Interviewer: The target is an HTH arsR-type domain-containing protein from Sphingomonadaceae: MNALQVMSALAQTSRFEAFRVLVDALPEGMASSDIAAAIDTTPNTMSAHLAILERAGLVSSEKIGRSVIYRAETSTAEGLSEFLAHACQRGRTARKRHPAA

The starting antibody Fv, its heavy (HC) and light (LC) chains each numbered sequentially, is: VH: DVQLQESGPSLVKPSQTLSLTCSVTGDSITYGAFSWIRKFPGNRLEYMGYVSLSGRAYYNPSLKSRISITRDTSKNQYYLDLNSVTTEDTATYYCANLVLSYWGQGTLVTVSA VL: DIVLTQSPATLSVTPGNSVSLSCRASQSTDEGLHWYQQKSHESPRLLIKFDSTLASGIPSRFSGSGSGTDFTLSINSVETEDFGMYFCQQRPDKVYTFGGGTKLEIK

Backbone model:
Amino acid sequence: MNALQVMSALAQTSRFEAFRVLVDALPEGMASSDIAAAIDTTPNTMSAHLAILERAGLVSSEKIGRSVIYRAETSTAEGLSEFLAHACQRGRTARKRHPAA
Amino acid sequence: DVQLQESGPSLVKPSQTLSLTCSVTGDSITYGAFSWIRKFPGNRLEYMGYVSLSGRAYYNPSLKSRISITRDTSKNQYYLDLNSVTTEDTATYYCANLVLSYWGQGTLVTVSA
Amino acid sequence: DIVLTQSPATLSVTPGNSVSLSCRASQSTDEGLHWYQQKSHESPRLLIKFDSTLASGIPSRFSGSGSGTDFTLSINSVETEDFGMYFCQQRPDKVYTFGGGTKLEIK
Repeated sequence: MNALQVMSALAQTSRFEAFRVLVDALPEGMASSDIAAAIDTTPNTMSAHLAILERAGLVSSEKIGRSVIYRAETSTAEGLSEFLAHACQRGRTARKRHPAA
Repeated sequence: DVQLQESGPSLVKPSQTLSLTCSVTGDSITYGAFSWIRKFPGNRLEYMGYVSLSGRAYYNPSLKSRISITRDTSKNQYYLDLNSVTTEDTATYYCANLVLSYWGQGTLVTVSA
Repeated sequence: DIVLTQSPATLSVTPGNSVSLSCRASQSTDEGLHWYQQKSHESPRLLIKFDSTLASGIPSRFSGSGSGTDFTLSINSVETEDFGMYFCQQRPDKVYTFGGGTKLEIK
């Protein structure tokens, strides 16, 4: 997991909102047109954002019949959360000679 | 877990405005995109419209002159107003997420003189 | 505008038998077709998404098929808990549409 790539992918309003609505739609997922409707953007803009999110591992896609369905990959976001928590813990561990009494 | 609950009057007189609230609880998400749907006594479903994450609403053309869907994101509440009701607006009203994968319990509204 | 026509309006069946419910769209779209169940005094429940995929938690006796304009919901070996209304639904634009419904009732 590339933490900087994941953070960069989420650091745009539309991409963050798309990820949030996709988390809310688990496990079923959403077609691109429904995601665009939810965040009130155009299909072309949504496709570009989904490509960025997918490249970062934050969403995956599956062709189901004639539809392409996107789903949030919560493990990627959880991995970022764990990465940050571990980094903070290393800072506390380095100072742990009684960091709290 | 997200939970949806419809609330409002169970009886409305003809020509008045029907006003309902959908309260969304049980999730860390502060706001989302939500739909309103109704079921008539003959068991027919009608999609009424939705409000997007931007706060913009989209309506069934058959209702466009009478319907308003709004929200208050600080309360995570979503509102339906239907103007100039008639007895034909008697129905069970539901809120649901945009893609209709989870629904509230519904509230029956009777329009009667 | 898409009109979804469901047939039959009412279907009477003896538990244990299999049934098929029809949904016909007035024109073909690229959007998936979904099926919902509504039992008495309950909210609608998603059964089939995107033509043929079972929604989470739905028994395997339910199946969806079809493409283009003609879609079918099949219930293999109907159980007493399956009686109620069945709706097809499609999202051709921002405004969604439902079929008129099929009532499945005990024979």

Designer: All structures and binding outcomes here are computed, not measured.

Interviewer: Does HC Y58F/HC Y102L/LC D51G bind better or worse than the starting parent?

Designer: About the same, by prediction, so the parent stays. Hydrogen bonds to target D40 and D24 go, as does a salt bridge to target R66. A new bridge from HC R56 to D40 may compensate. Residues without a chain label are always the target's.

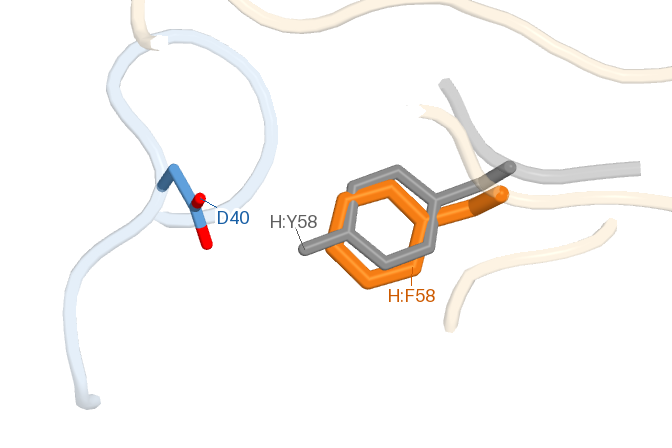
HC Y58F beside target D40, with the old side chain gray, the new orange and target residues blue. Throughout, dashed lines are the polar contacts of just the one model drawn; the text counts only contacts that most of the models share.

Interviewer: Would HC Y58K/HC S101D/LC F50M bind less well?

Designer: Yes, far less well in the model. HC K58 loses tyrosine's hydrogen bond and packing with D40, while HC D101 brings an acid near E28. Either could hurt. LC M50 keeps the contacts with S67 and I69.

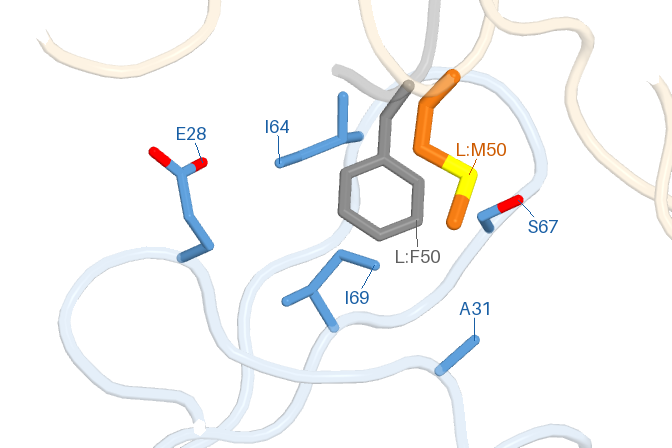
LC F50M near target S67 and I69.

Interviewer: Does HC V99N/LC G32S make it stick better?

Designer: No, predicted binding worsens. LC S32 gains a hydrogen bond to S67, but HC N99 gives up valine's packing against M30 and D34. A polar amide may suit the greasy methionine poorly.

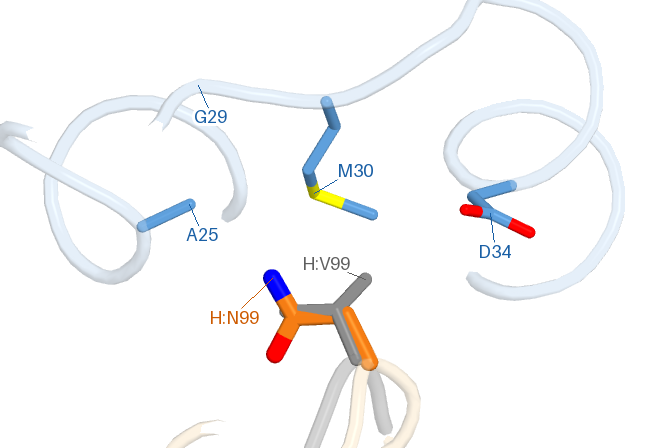
HC V99N near target M30 and D34.

Interviewer: HC L53G/HC R56K/LC A55G: tighter, looser or the same?

Designer: Much looser, as computed. HC G53 keeps the backbone hydrogen bond to A38 but loses leucine's packing on E17, V21, A38 and I39, probably a major cost. HC K56 still meets D40, while two LC hydrogen bonds to E28 disappear.

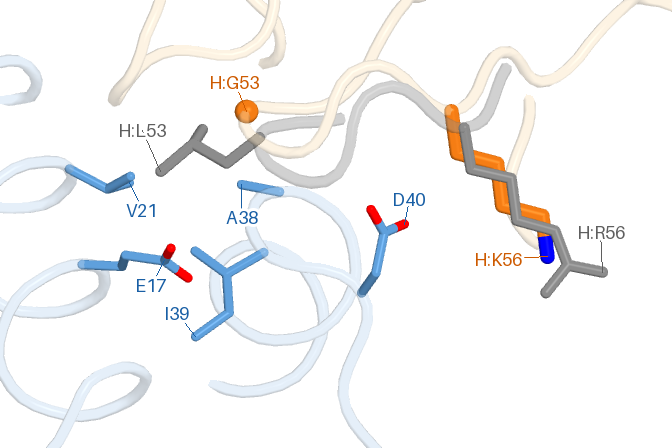
HC L53G/HC R56K near target E17, V21, A38, I39 and D40.

Interviewer: Is HC Y50M/HC Y102V better or worse than the parent?

Designer: Far worse, by prediction. The tyrosines' hydrogen bonds and packing with A37 and D24, respectively, are lost. The first trial tolerates losing HC Y102, so I suspect HC Y50M.

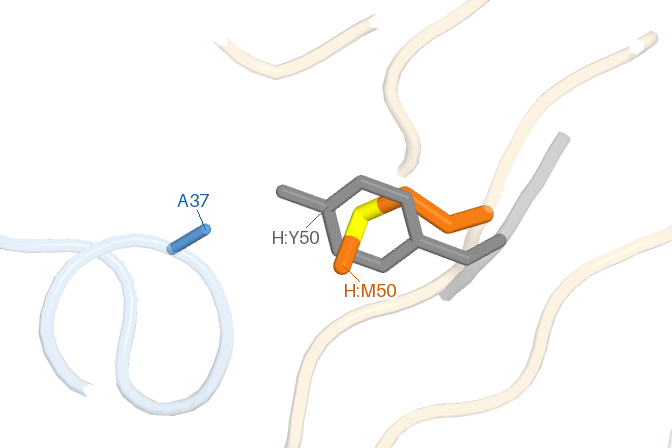
HC Y50M beside target A37.

Interviewer: Would HC L53V/HC S54R/HC R56K weaken binding?

Designer: No, it is predicted to bind better, and becomes the parent. Where serine bonded to D40, HC R54 forms a salt bridge with E17 and hydrogen bonds to S14 and the I39 backbone. Its length and charge seem to suit this acidic patch. HC V53 keeps most of leucine's contacts, HC K56 stays against D40, and HC S52 gains a hydrogen bond there.

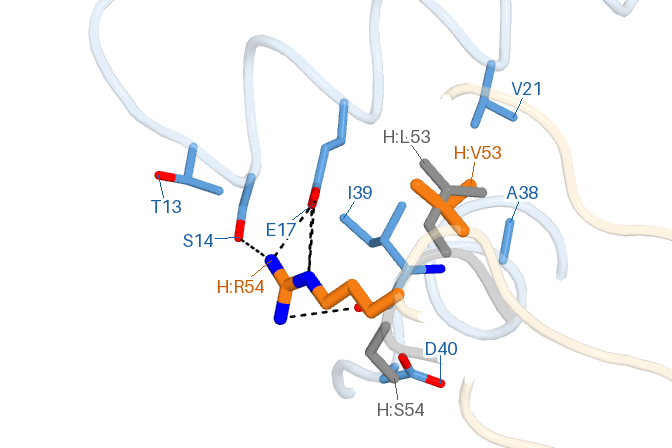
HC L53V/HC S54R near target S14, E17, I39 and D40.

Interviewer: Does HC R54H/LC F50Y/LC T53F improve on that?

Designer: No, modelled binding stays roughly level, and the parent stands. Histidine trades the salt bridge for hydrogen bonds to E17 and D40, and both new LC rings rest against I64. Gains and losses may cancel.

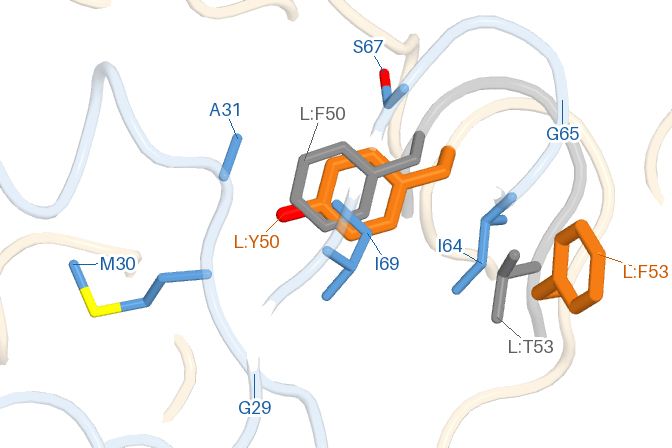
LC F50Y/LC T53F near target I64, S67 and I69.

Interviewer: Your verdict on HC Y58S/HC L98I/LC E31I?

Designer: Looser, by prediction. HC I98 still covers A37 and A38, but HC S58 loses the hydrogen bond to D40, and LC I31 those to S33 and R66. These polar losses are the likelier cause.

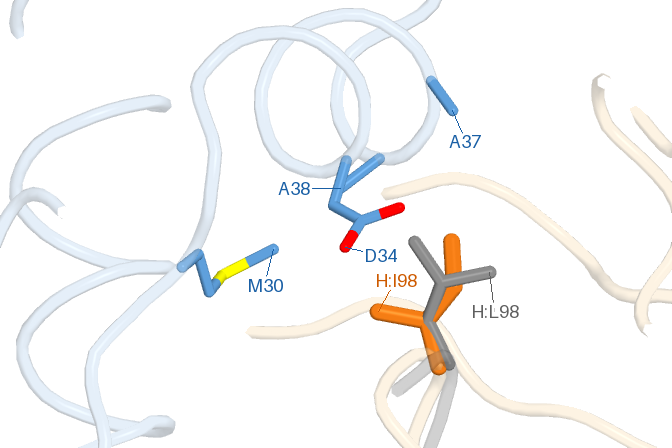
HC L98I near target A37 and A38.

Interviewer: Should I expect better or worse binding from HC A33L/HC Y50R/LC R91Y?

Designer: Expect far worse. The model finds no reliable placement, so new contacts are unknown. In the parent, these positions touch A38, bond to the A37 backbone and pair with the charge of D34, respectively.

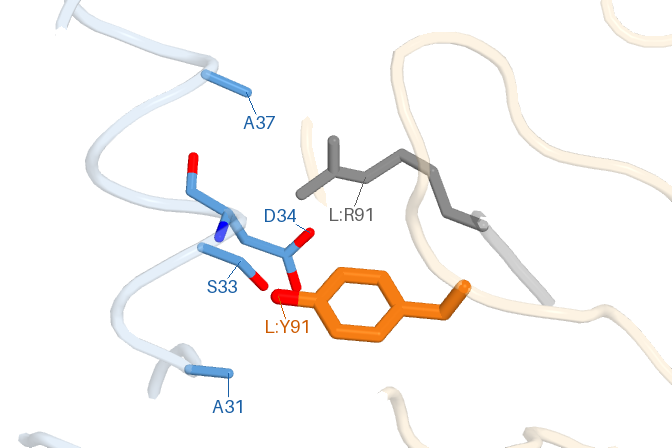
LC R91Y, laid onto the parent's pose, near target S33 and D34.

Interviewer: Would HC Y31R/HC S52H/LC G32E bind less well?

Designer: Yes, predicted binding falls steeply. The parent's HC Y31 lies against F16 and R20, and HC S52 bonds to D40. The variant's position is too uncertain for contacts to explain the fall.

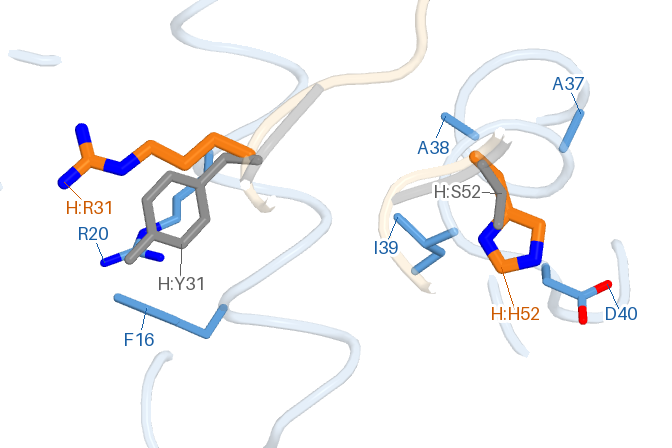
HC Y31R/HC S52H with target F16, R20 and D40.

Interviewer: Does HC L98F/LC G32S strengthen the grip?

Designer: Yes, computed binding improves, and both replacements carry forward. HC F98 extends leucine's contact with A37 and A38 to M30 and D34, so the broad ring may fill this surface better. LC S32 again bonds to S67, with a hydroxyl that glycine lacks. This trial cannot separate their contributions.

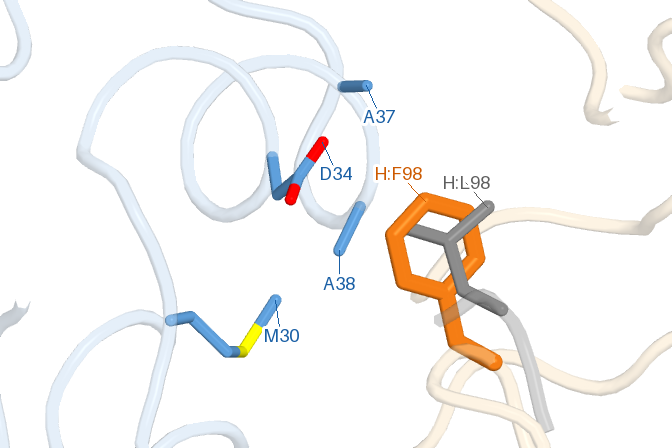
HC L98F near target M30, D34, A37 and A38.

Interviewer: Tighter, looser or unchanged with HC F98P/LC F50M?

Designer: Far looser in the model. Proline only grazes M30, abandoning the ring's packing, and may distort the loop. LC M50 still meets I64 and I69, but LC hydrogen bonds to S33 vanish.

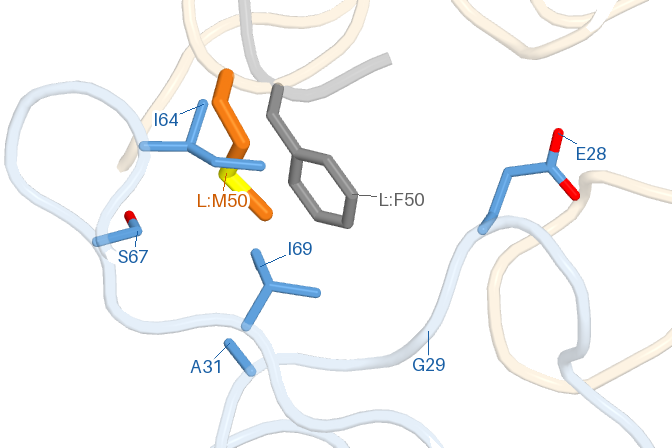
LC F50M near target I64 and I69.

Interviewer: Does HC D27E/HC K56R/LC F50R bind better or worse?

Designer: Worse, by prediction. HC E27 loses the salt bridge this parent makes with R20, and LC R50 loses I64, perhaps because a charge suits that hydrophobic patch poorly. HC R56 still touches D40.

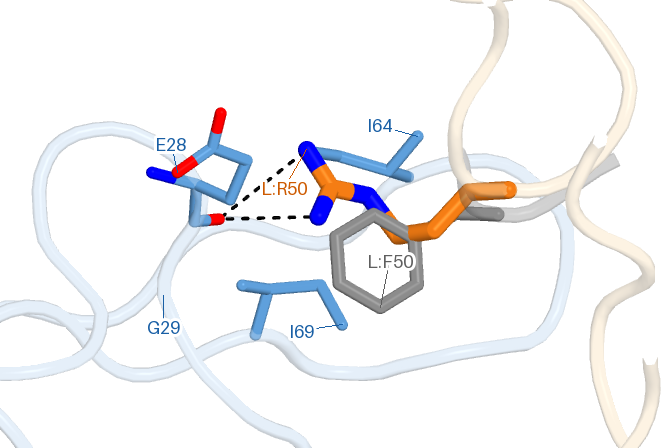
LC F50R near target I64 and I69.

Interviewer: Would HC S52E/LC S32G fall below the parent?

Designer: Yes, far below in predicted binding. HC E52 replaces a hydrogen bond to D40 with a neighbouring negative charge, which probably repels it. LC G32 also surrenders the bond to S67.

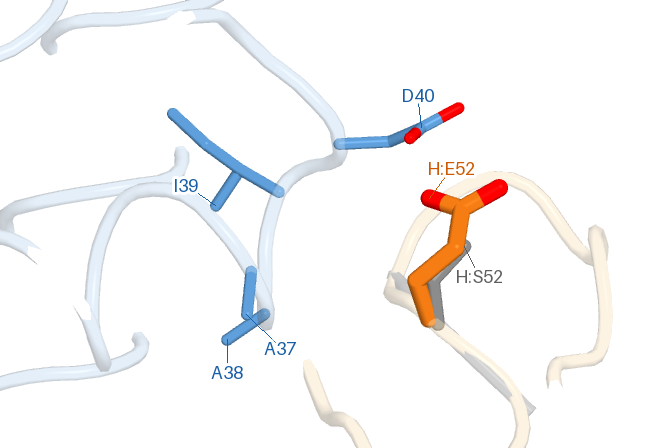
HC S52E beside target D40.

Interviewer: Does HC R54D/LC Y96S help it stick?

Designer: No, modelled binding drops sharply. HC D54 loses all of arginine's contacts with S14, E17 and I39, plausibly being too short and charged like E17. LC Y96 was only brushing D34, so its loss probably matters less.

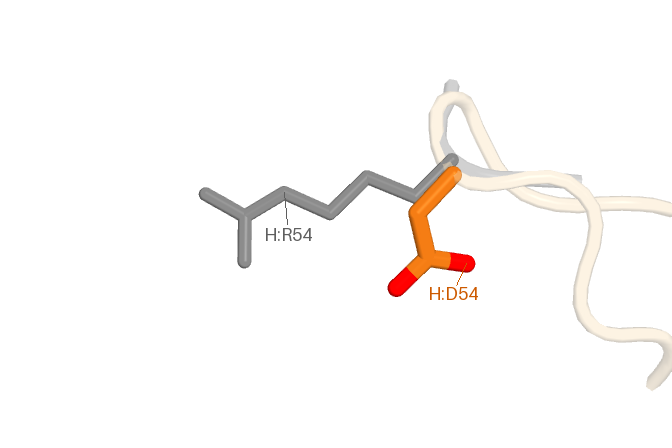
HC R54D, with the parent laid onto the variant's pose.

Interviewer: What is the verdict on HC D27S/HC Y50P/HC R54P?

Designer: Looser, as computed. HC P50 loses A37, and HC P54 touches I39 and D40 without arginine's polar bonds. HC S27 exchanges the R20 bridge for a hydrogen bond to D24. A new bridge from LC K49 to E28 may cushion the losses.

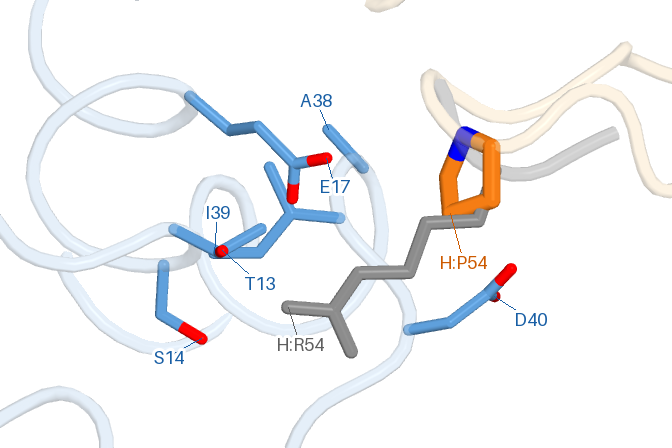
HC R54P near target E17, I39 and D40.

Interviewer: Is LC T53L/LC D93G/LC K94H a better or worse binder?

Designer: Better, by prediction, and it becomes the parent. Threonine only skimmed I64, whereas LC L53 settles against I64 and E28. LC H94 reaches A37, where lysine had no lasting contact. The added packing may explain the gain, since LC position 93 holds no stable contact either way.

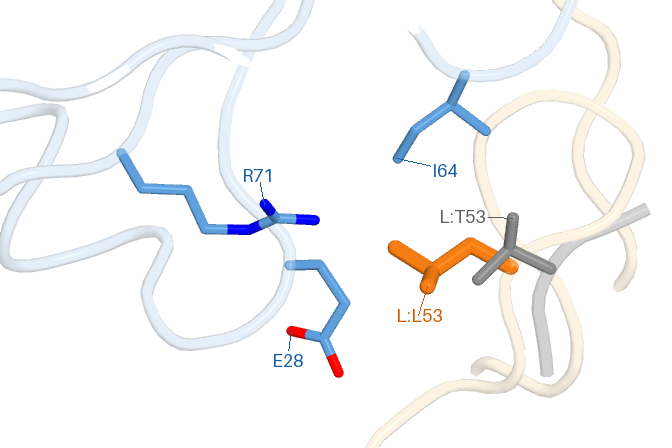
LC T53L near target E28 and I64.

Interviewer: Would HC Y50F/HC S52R/LC T29I bind less well?

Designer: Yes, far less well in the model. HC R52 turns serine's hydrogen bond with D40 into a salt bridge, but HC R54 loses I39 and HC K56 loses D40, suggesting crowding. HC F50 lacks the hydroxyl that bonded to A37, and LC I29 loses the backbone bond to R66.

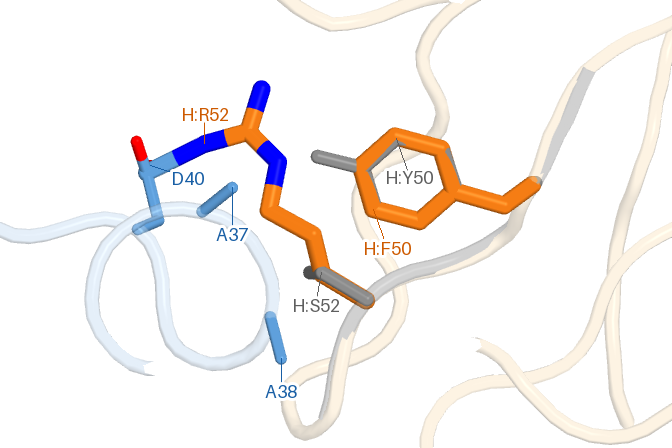
HC S52R/HC Y50F near target A37, A38 and D40.

Interviewer: Which design is best overall?

Designer: The one combining HC L53V/HC S54R/HC R56K, HC L98F/LC G32S and LC T53L/LC D93G/LC K94H. It has a confidently modelled interface and is predicted to bind far better than the start: VH: DVQLQESGPSLVKPSQTLSLTCSVTGDSITYGAFSWIRKFPGNRLEYMGYVSVRGKAYYNPSLKSRISITRDTSKNQYYLDLNSVTTEDTATYYCANFVLSYWGQGTLVTVSA VL: DIVLTQSPATLSVTPGNSVSLSCRASQSTDESLHWYQQKSHESPRLLIKFDSLLASGIPSRFSGSGSGTDFTLSINSVETEDFGMYFCQQRPGHVYTFGGGTKLEIK

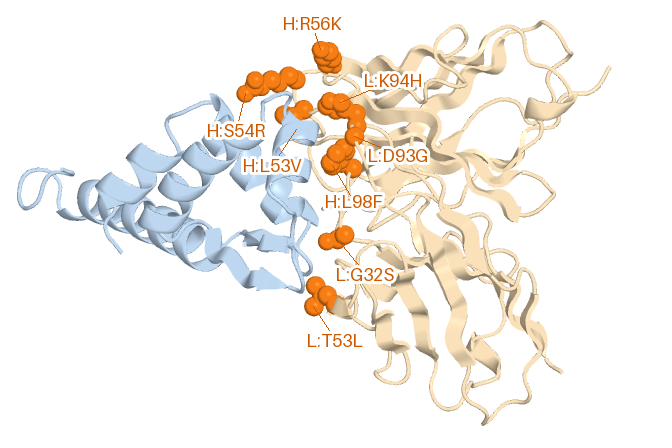
The final complex, with the target pale blue, the binder pale orange and side chains differing from the start as orange spheres.

Interviewer: What does this target want from a binder?

Designer: Replacements come in groups here, so individual preferences are inferred. Around E17, I39 and D40, the predictions favor a small serine at HC 52, a branched hydrophobic residue at HC 53, arginine or perhaps histidine at HC 54, and an aromatic ring at HC 58.

Across M30, D34, A37 and A38, they favor tyrosine at HC 50, phenylalanine at HC 98, valine at HC 99 and histidine at LC 94, with LC R91 pairing with D34. Around I64, S67 and I69, they favor an aromatic at LC 50, leucine at LC 53 and serine at LC 32.

They disfavor acids at HC 52 or 54, bulk at HC 52 even when it makes a salt bridge, and stripping away the packing at HC 50, 53, 98 or 99.